Q: A phenylalanine just past a proline stands out in an aromatic-rich loop of this target, a DUF6678 family protein.

The target reads: MNFERPVKIDQIDLFIKDRFSSSFMNNAKWEKLIDTITYSIEKTYIRYKLIYSDKIYDTYLYGTSDYKPFFEEPIFYKEVEWIEFPKEYKIQDKKYIHGNLIKGAQKTIFQNINDIEKIINEMGQFLIENNNSCLKLIAYR

The starting minibinder, 82 residues long, reads: QIIFSSFKNKEGRELLKRMARLLERIIKLAKKGDEEDKEELERLKERFKRFAKRFFGADDFKLDENAAIKYYLLFKKLLKKQ

The predicted pose of the binder on its target:
Amino acid sequence: MNFERPVKIDQIDLFIKDRFSSSFMNNAKWEKLIDTITYSIEKTYIRYKLIYSDKIYDTYLYGTSDYKPFFEEPIFYKEVEWIEFPKEYKIQDKKYIHGNLIKGAQKTIFQNINDIEKIINEMGQFLIENNNSCLKLIAYR
Amino acid sequence: QIIFSSFKNKEGRELLKRMARLLERIIKLAKKGDEEDKEELERLKERFKRFAKRFFGADDFKLDENAAIKYYLLFKKLLKKQ
Repeated sequence: MNFERPVKIDQIDLFIKDRFSSSFMNNAKWEKLIDTITYSIEKTYIRYKLIYSDKIYDTYLYGTSDYKPFFEEPIFYKEVEWIEFPKEYKIQDKKYIHGNLIKGAQKTIFQNINDIEKIINEMGQFLIENNNSCLKLIAYR
Repeated sequence: QIIFSSFKNKEGRELLKRMARLLERIIKLAKKGDEEDKEELERLKERFKRFAKRFFGADDFKLDENAAIKYYLLFKKLLKKQ
């Protein structure tokens, strides 16, 4: 089921109230989560779902002293239904040679989701599920 | 008008702060001009364009360095208000 994304917070709050029974995140918890992960791990891959549709997005979480990447979609935190940390994901190497993009071999990258789970549990109380292939952090259900 | 009302509350101001940081990164990479940053720079520009489409109704525009600076300064001014 796909819904349009409201731009007004009141409409987003109403959408959430109509579709979910429980909320497990707030802005402060999201900020702490992102800050802690990007401080502890140089680069982390996530998939995430917004409350409006079944579309799955992905992004990297990594930080420098002056910039911390955020969800790929420029959204309010309360629009995120869940994120997940897969144990493995695939990338395609890319190079620029004389301004031309050259695509390299596909690679599989691994993440230590048990370490990520430990980091999250040390931060506070989050609703997380680990099925040995993926660690999922749930904002609403 | 709609833009202003969307960013008056705490959640809207938080999102505007995140978009200002995105523009700052875009400006930094554009000024640096390194070939190795080209893919990241284009991805960040596309992210900002999606934001602009959603909240400003802006579509099919080029986000060059000067445009990024203009938006950055606008957002910083809006964030100075209580």

How do they meet?

A: That phenylalanine is the target's F76, touched by E11 and L15 from binder helix 1 and F55 from helix 2. All structures and binding outcomes here are computed, not measured.

Q: Do the binder substitutions F to M at position 7 and K to D at position 10 sacrifice binding strength?

A: Yes, predicted strength falls, and the mutant has no reliable placement. Neither original residue holds a steady target contact, so contacts don't explain the loss.

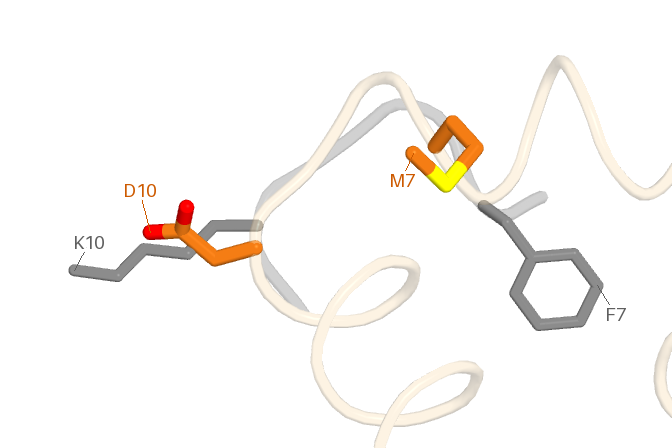
Substitutions F to M at position 7 and K to D at position 10, old side chains gray and new orange, with no target residue (blue elsewhere) in range. In every panel, a dashed line is a polar contact in that particular model; the text goes by what most predictions agree on, which may be fewer bonds.

Q: How do R to Q at position 43 and F to I at position 55 alter the interaction?

A: The modelled interaction is diminished, and the pose becomes uncertain. In helix 2, R43 pairs with the target's E72 and F55 rests against its V7 and F76; losing either charge or ring could be responsible.

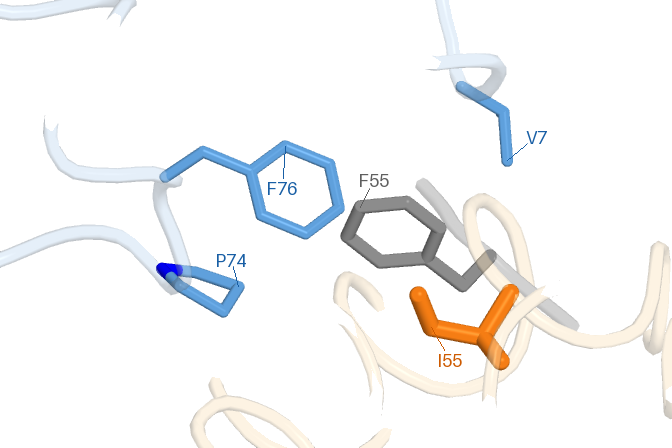
F to I at position 55, beside target V7, P74 and F76.

Q: Would L to Q at position 15 and E to W at position 35 strengthen the grip?

A: No, the predicted grip weakens, with no dependable pose. Binder E35 lacks steady contact, whereas L15 meets the target's I75 and F76. Polar glutamine may suit that greasy patch poorly, though neither substitution is isolated.

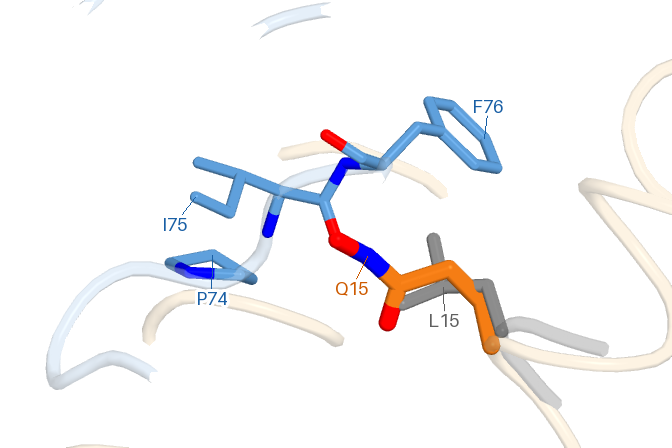
L to Q at position 15, near target P74, I75 and F76.

Q: After L to M at position 22, how well does this binder bind?

A: Probably about as well as before, so the starting design remains the incumbent. Both hydrophobic side chains lie against the target's Y67.

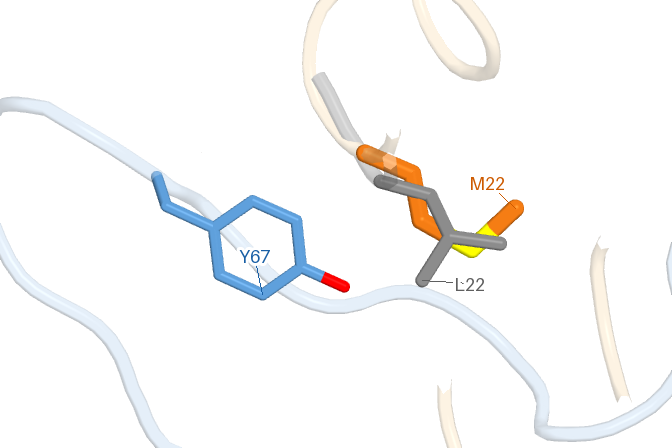
L to M at position 22, beside target Y67.

Q: Do F to M at position 7, E to D at position 11 and E to S at position 14 cost binding strength?

A: No, predicted strength improves, making this the incumbent. The shorter D11 keeps contact with target I9 and F76, retains the K78 salt bridge and adds a hydrogen bond to target N27. S14 also settles against N27, while M7 has no steady partner. A closer fit at N27 may explain the joint gain.

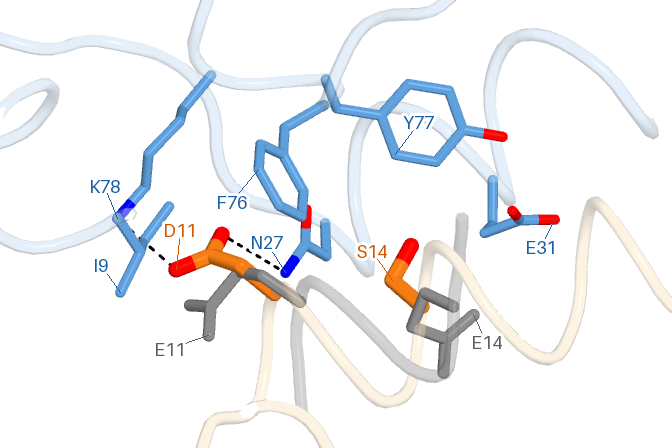
E to D at position 11 and E to S at position 14, with target I9, N27, F76 and K78.

Q: What do S to T at position 14 and F to V at position 55 do to the interaction?

A: They diminish it in the prediction. T14 adds contact with the target's Y77, but V55 loses the ring's hold on target P74, I75 and F76, plausibly the greater cost.

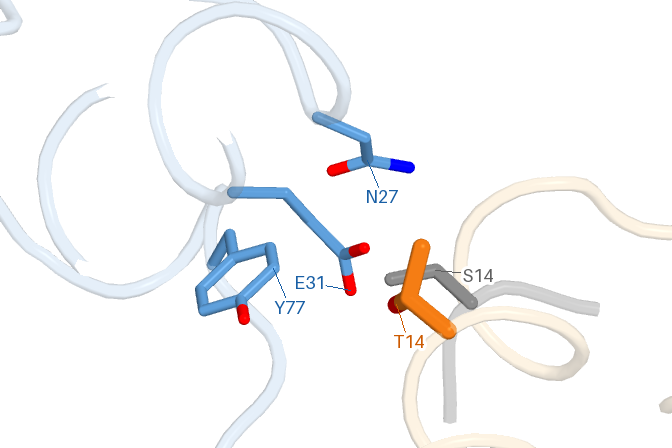
S to T at position 14, near target N27, E31 and Y77.

Q: Would S to V at position 14, R to A at positions 47 and 50, and F to Y at position 51 tighten the grip?

A: No, predicted binding stays roughly level, and the incumbent stands. V14 trades target N27 for Y77. The arginines' polar bonds to target Y67 and E72 vanish, perhaps offset by Y51's hydrogen bonds to the target backbone at F71 and E73.

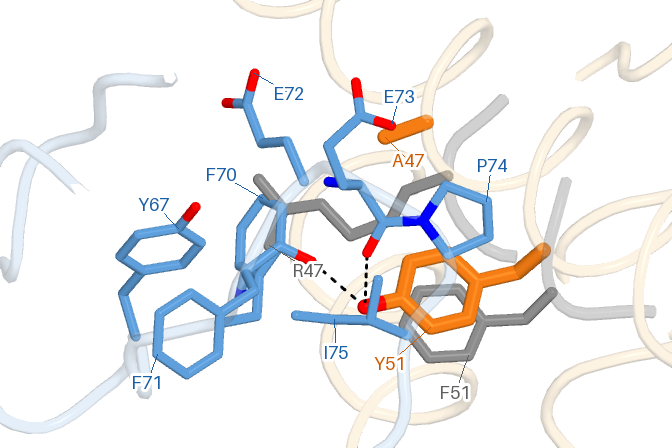
F to Y at position 51 and R to A at position 47, with target Y67 and F70 through I75.

Q: After L to Y at position 15 and L to V at position 22, how well does it bind?

A: Probably far less well, with no convincing pose. Tyrosine may crowd the target's F76, and valine may fall short of its Y67, which L22 only grazes.

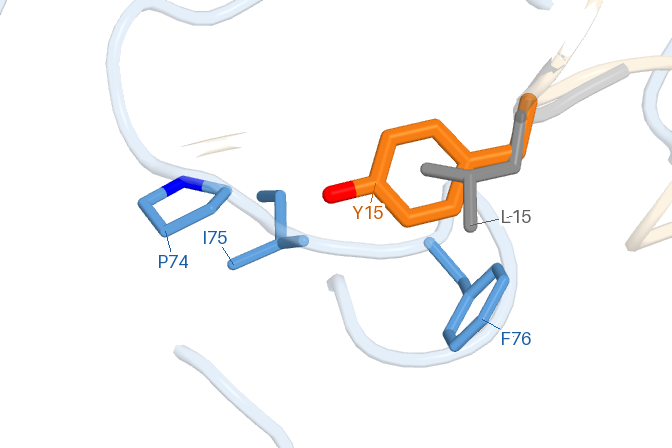
L to Y at position 15, beside target P74, I75 and F76.

Q: Does R to L at position 54 sacrifice strength?

A: Yes, predicted strength drops sharply, and placement becomes unreliable. Despite the like charge of target R5 nearby, R54 forms a salt bridge with target E79 and hydrogen bonds to the target backbone at P6 and P74. Leucine's side chain can do neither, which likely explains the drop.

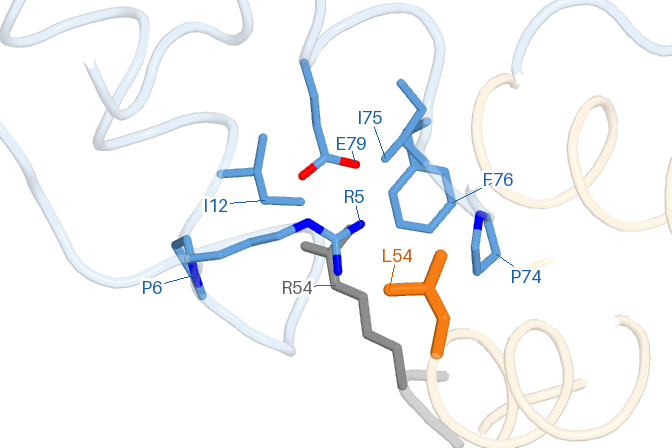
R to L at position 54, among target R5, P6, P74 and E79.

Q: How does L to M at position 22 alter the present incumbent's interaction?

A: The computed interaction is enhanced, and this mutant takes over. Here L22 only brushes the target's Y67, and the longer methionine restores packing. Earlier, leucine already makes that contact, which may be why the same substitution is neutral there.

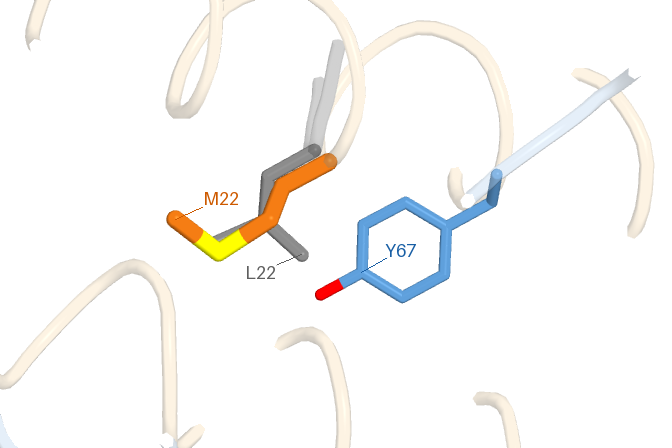
L to M at position 22, next to target Y67.

Q: Would R to F at position 18 strengthen the grip?

A: No, the predicted grip weakens greatly, leaving no trustworthy pose. R18 lies against the target's Y77 and hydrogen-bonds to its I75 backbone. Aromatic as this loop is, it apparently needs a hydrogen-bond donor here.

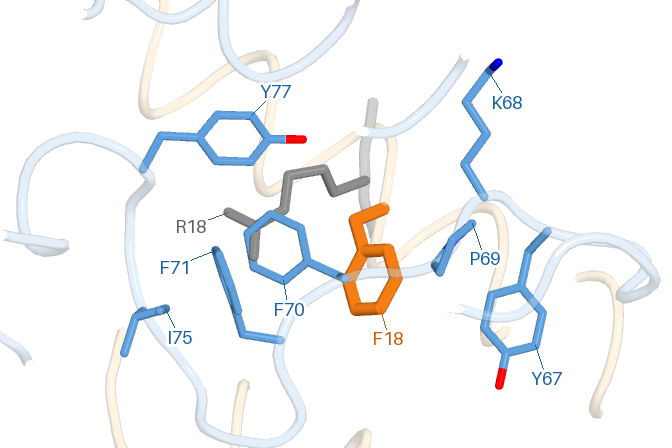
R to F at position 18, with target F70, F71, I75 and Y77.

Q: After K to D at position 10 and L to I at position 15, how well does it bind?

A: Probably better, and both enter the incumbent. K10 bonds to the target's N27 through backbone, whereas D10 both hydrogen-bonds and packs there. I15 keeps contact with target F76, and binder K17 gains a salt bridge to target E31. D10 also appears in an earlier losing mutant, so context seems to matter.

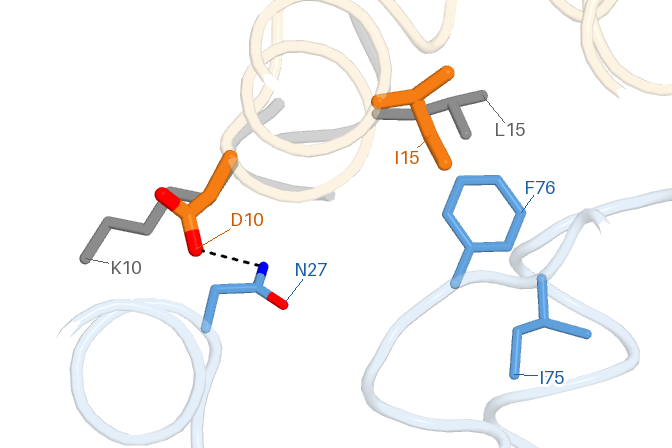
K to D at position 10 and L to I at position 15, near target N27, I75 and F76.

Q: Do S to Q at position 14 and K to H at position 28 give up strength?

A: Yes, predicted strength declines. Q14 reaches the target's Y77, but binder positions 28 and 25 both lose salt bridges to its D66. That acid probably prefers lysine to a mostly neutral histidine.

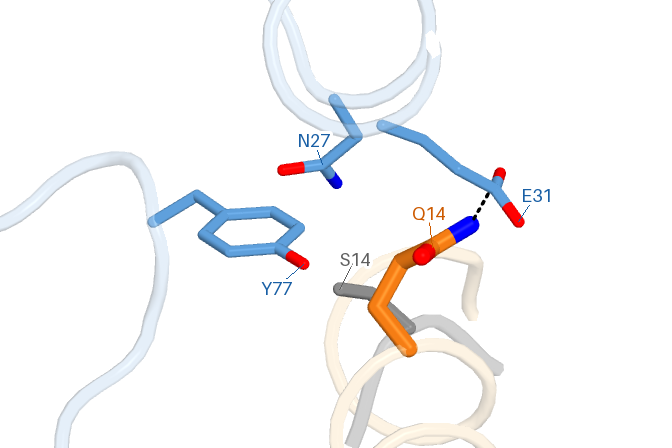
S to Q at position 14, beside target N27, E31 and Y77.

Q: How does D to H at position 10 change the interaction?

A: The modelled interaction is diminished. H10 keeps only a backbone hydrogen bond with the target's N27, suggesting that compact aspartate fits that amide better.

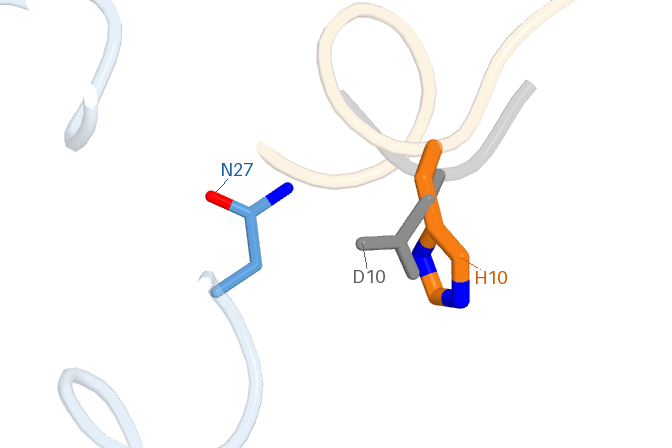
D to H at position 10, beside target N27.

Q: Would S to Y at position 14, I to V at position 15, R to L at position 47 and R to N at position 50 improve the grip?

A: No, the expected grip is weaker. Y14 spreads over target N27, E31 and Y77, and V15 still meets target F76, but D10 stops packing against N27. The arginines' polar bonds also go, so the cause is unresolved.

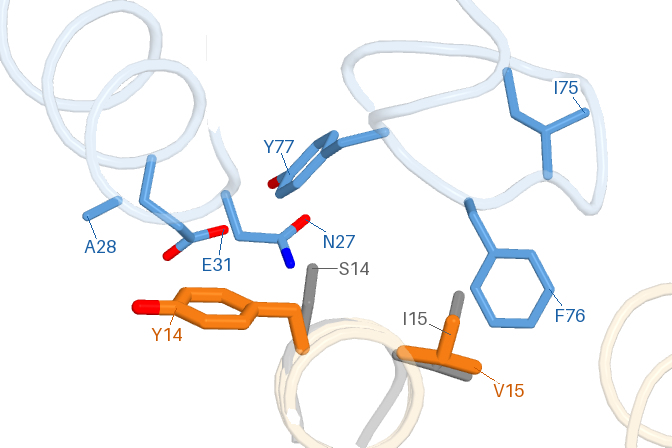
S to Y at position 14 and I to V at position 15, with target N27, E31, F76 and Y77.

Q: After D to E at position 11, L to F at position 44 and F to W at position 55, how well does it bind?

A: Probably much less well, and no clear pose emerges. All three side chains grow, possibly overfilling their places: D11's by target N27 and K78, L44's by target Y67, and F55's by target P74 through F76.

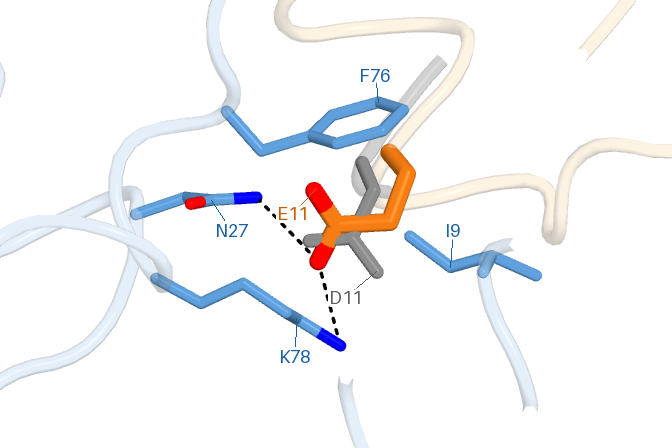
D to E at position 11, among target I9, N27, F76 and K78.

Q: Do S to P at position 6, K to R at position 31 and R to A at positions 47 and 50 sacrifice strength?

A: No, predicted strength improves, and this becomes the incumbent. Binder positions 6 and 31 make no steady contact. The alanines give up bonds to target Y67 and E72, but A50 meets the target's P74, F51 its E72 and R43 its Y62. Closer packing may compensate, though no single substitution can be credited.

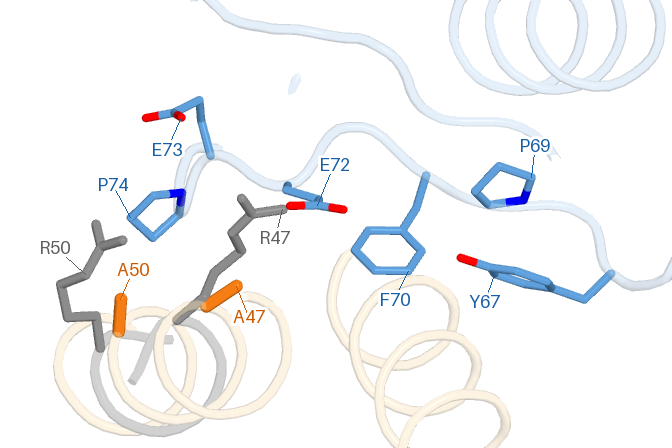
R to A at positions 47 and 50, near target Y67, E72, E73 and P74.

Q: How do D to R at position 10, D to L at position 11 and R to L at positions 18 and 25 alter the interaction?

A: The predicted interaction is greatly diminished, with no credible placement. The mutant removes aspartates that bond to target N27 and K78, R18's hydrogen bonds to the target loop, and the arginine lying on target Y67. Losing so many polar anchors is the likely cause.

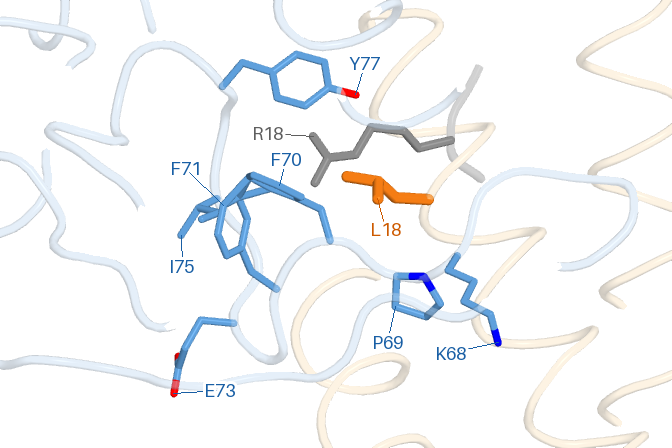
R to L at position 18, with target F70, F71, E73, I75 and Y77.

Q: Which design comes out best overall?

A: The incumbent, predicted to bind far better than the start: QIIFSPMKNDDGRSILKRMARMLERIIKLARKGDEEDKEELERLKEAFKAFAKRFFGADDFKLDENAAIKYYLLFKKLLKKQ

It carries P6, M7, D10, D11, S14, I15, M22, R31, A47 and A50.

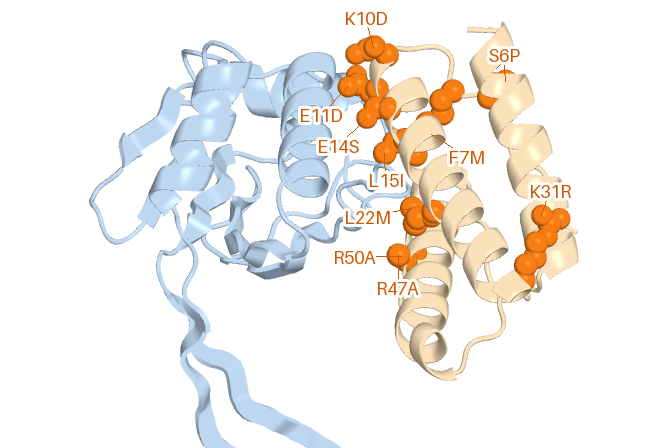
The final complex, target pale blue and binder pale orange, with side chains that differ from the start as orange spheres.

Q: What does this target want from a binder?

A: The predictions favor two arginines that bond to target backbone: R18 at F71, E73 and I75, and R54 at P6 and P74, with a salt bridge to target E79. They favor short acids at positions 10 and 11 for target N27 and K78, and positive charges at 17, 21 and 28 facing target E31, D35 and D66.

For packing, they favor isoleucine or leucine at 15 against target F76, methionine at 22 by target Y67 and F70, and phenylalanines at 51 and 55 around target P74. Alanine can suffice at 47 and 50. They argue against hydrophobic replacements for R18 or R54 and histidine at 10. Less certainly, since these come with other substitutions, they disfavor polar or bulky residues at 15, losing the charge at 28, and shrinking or enlarging F55.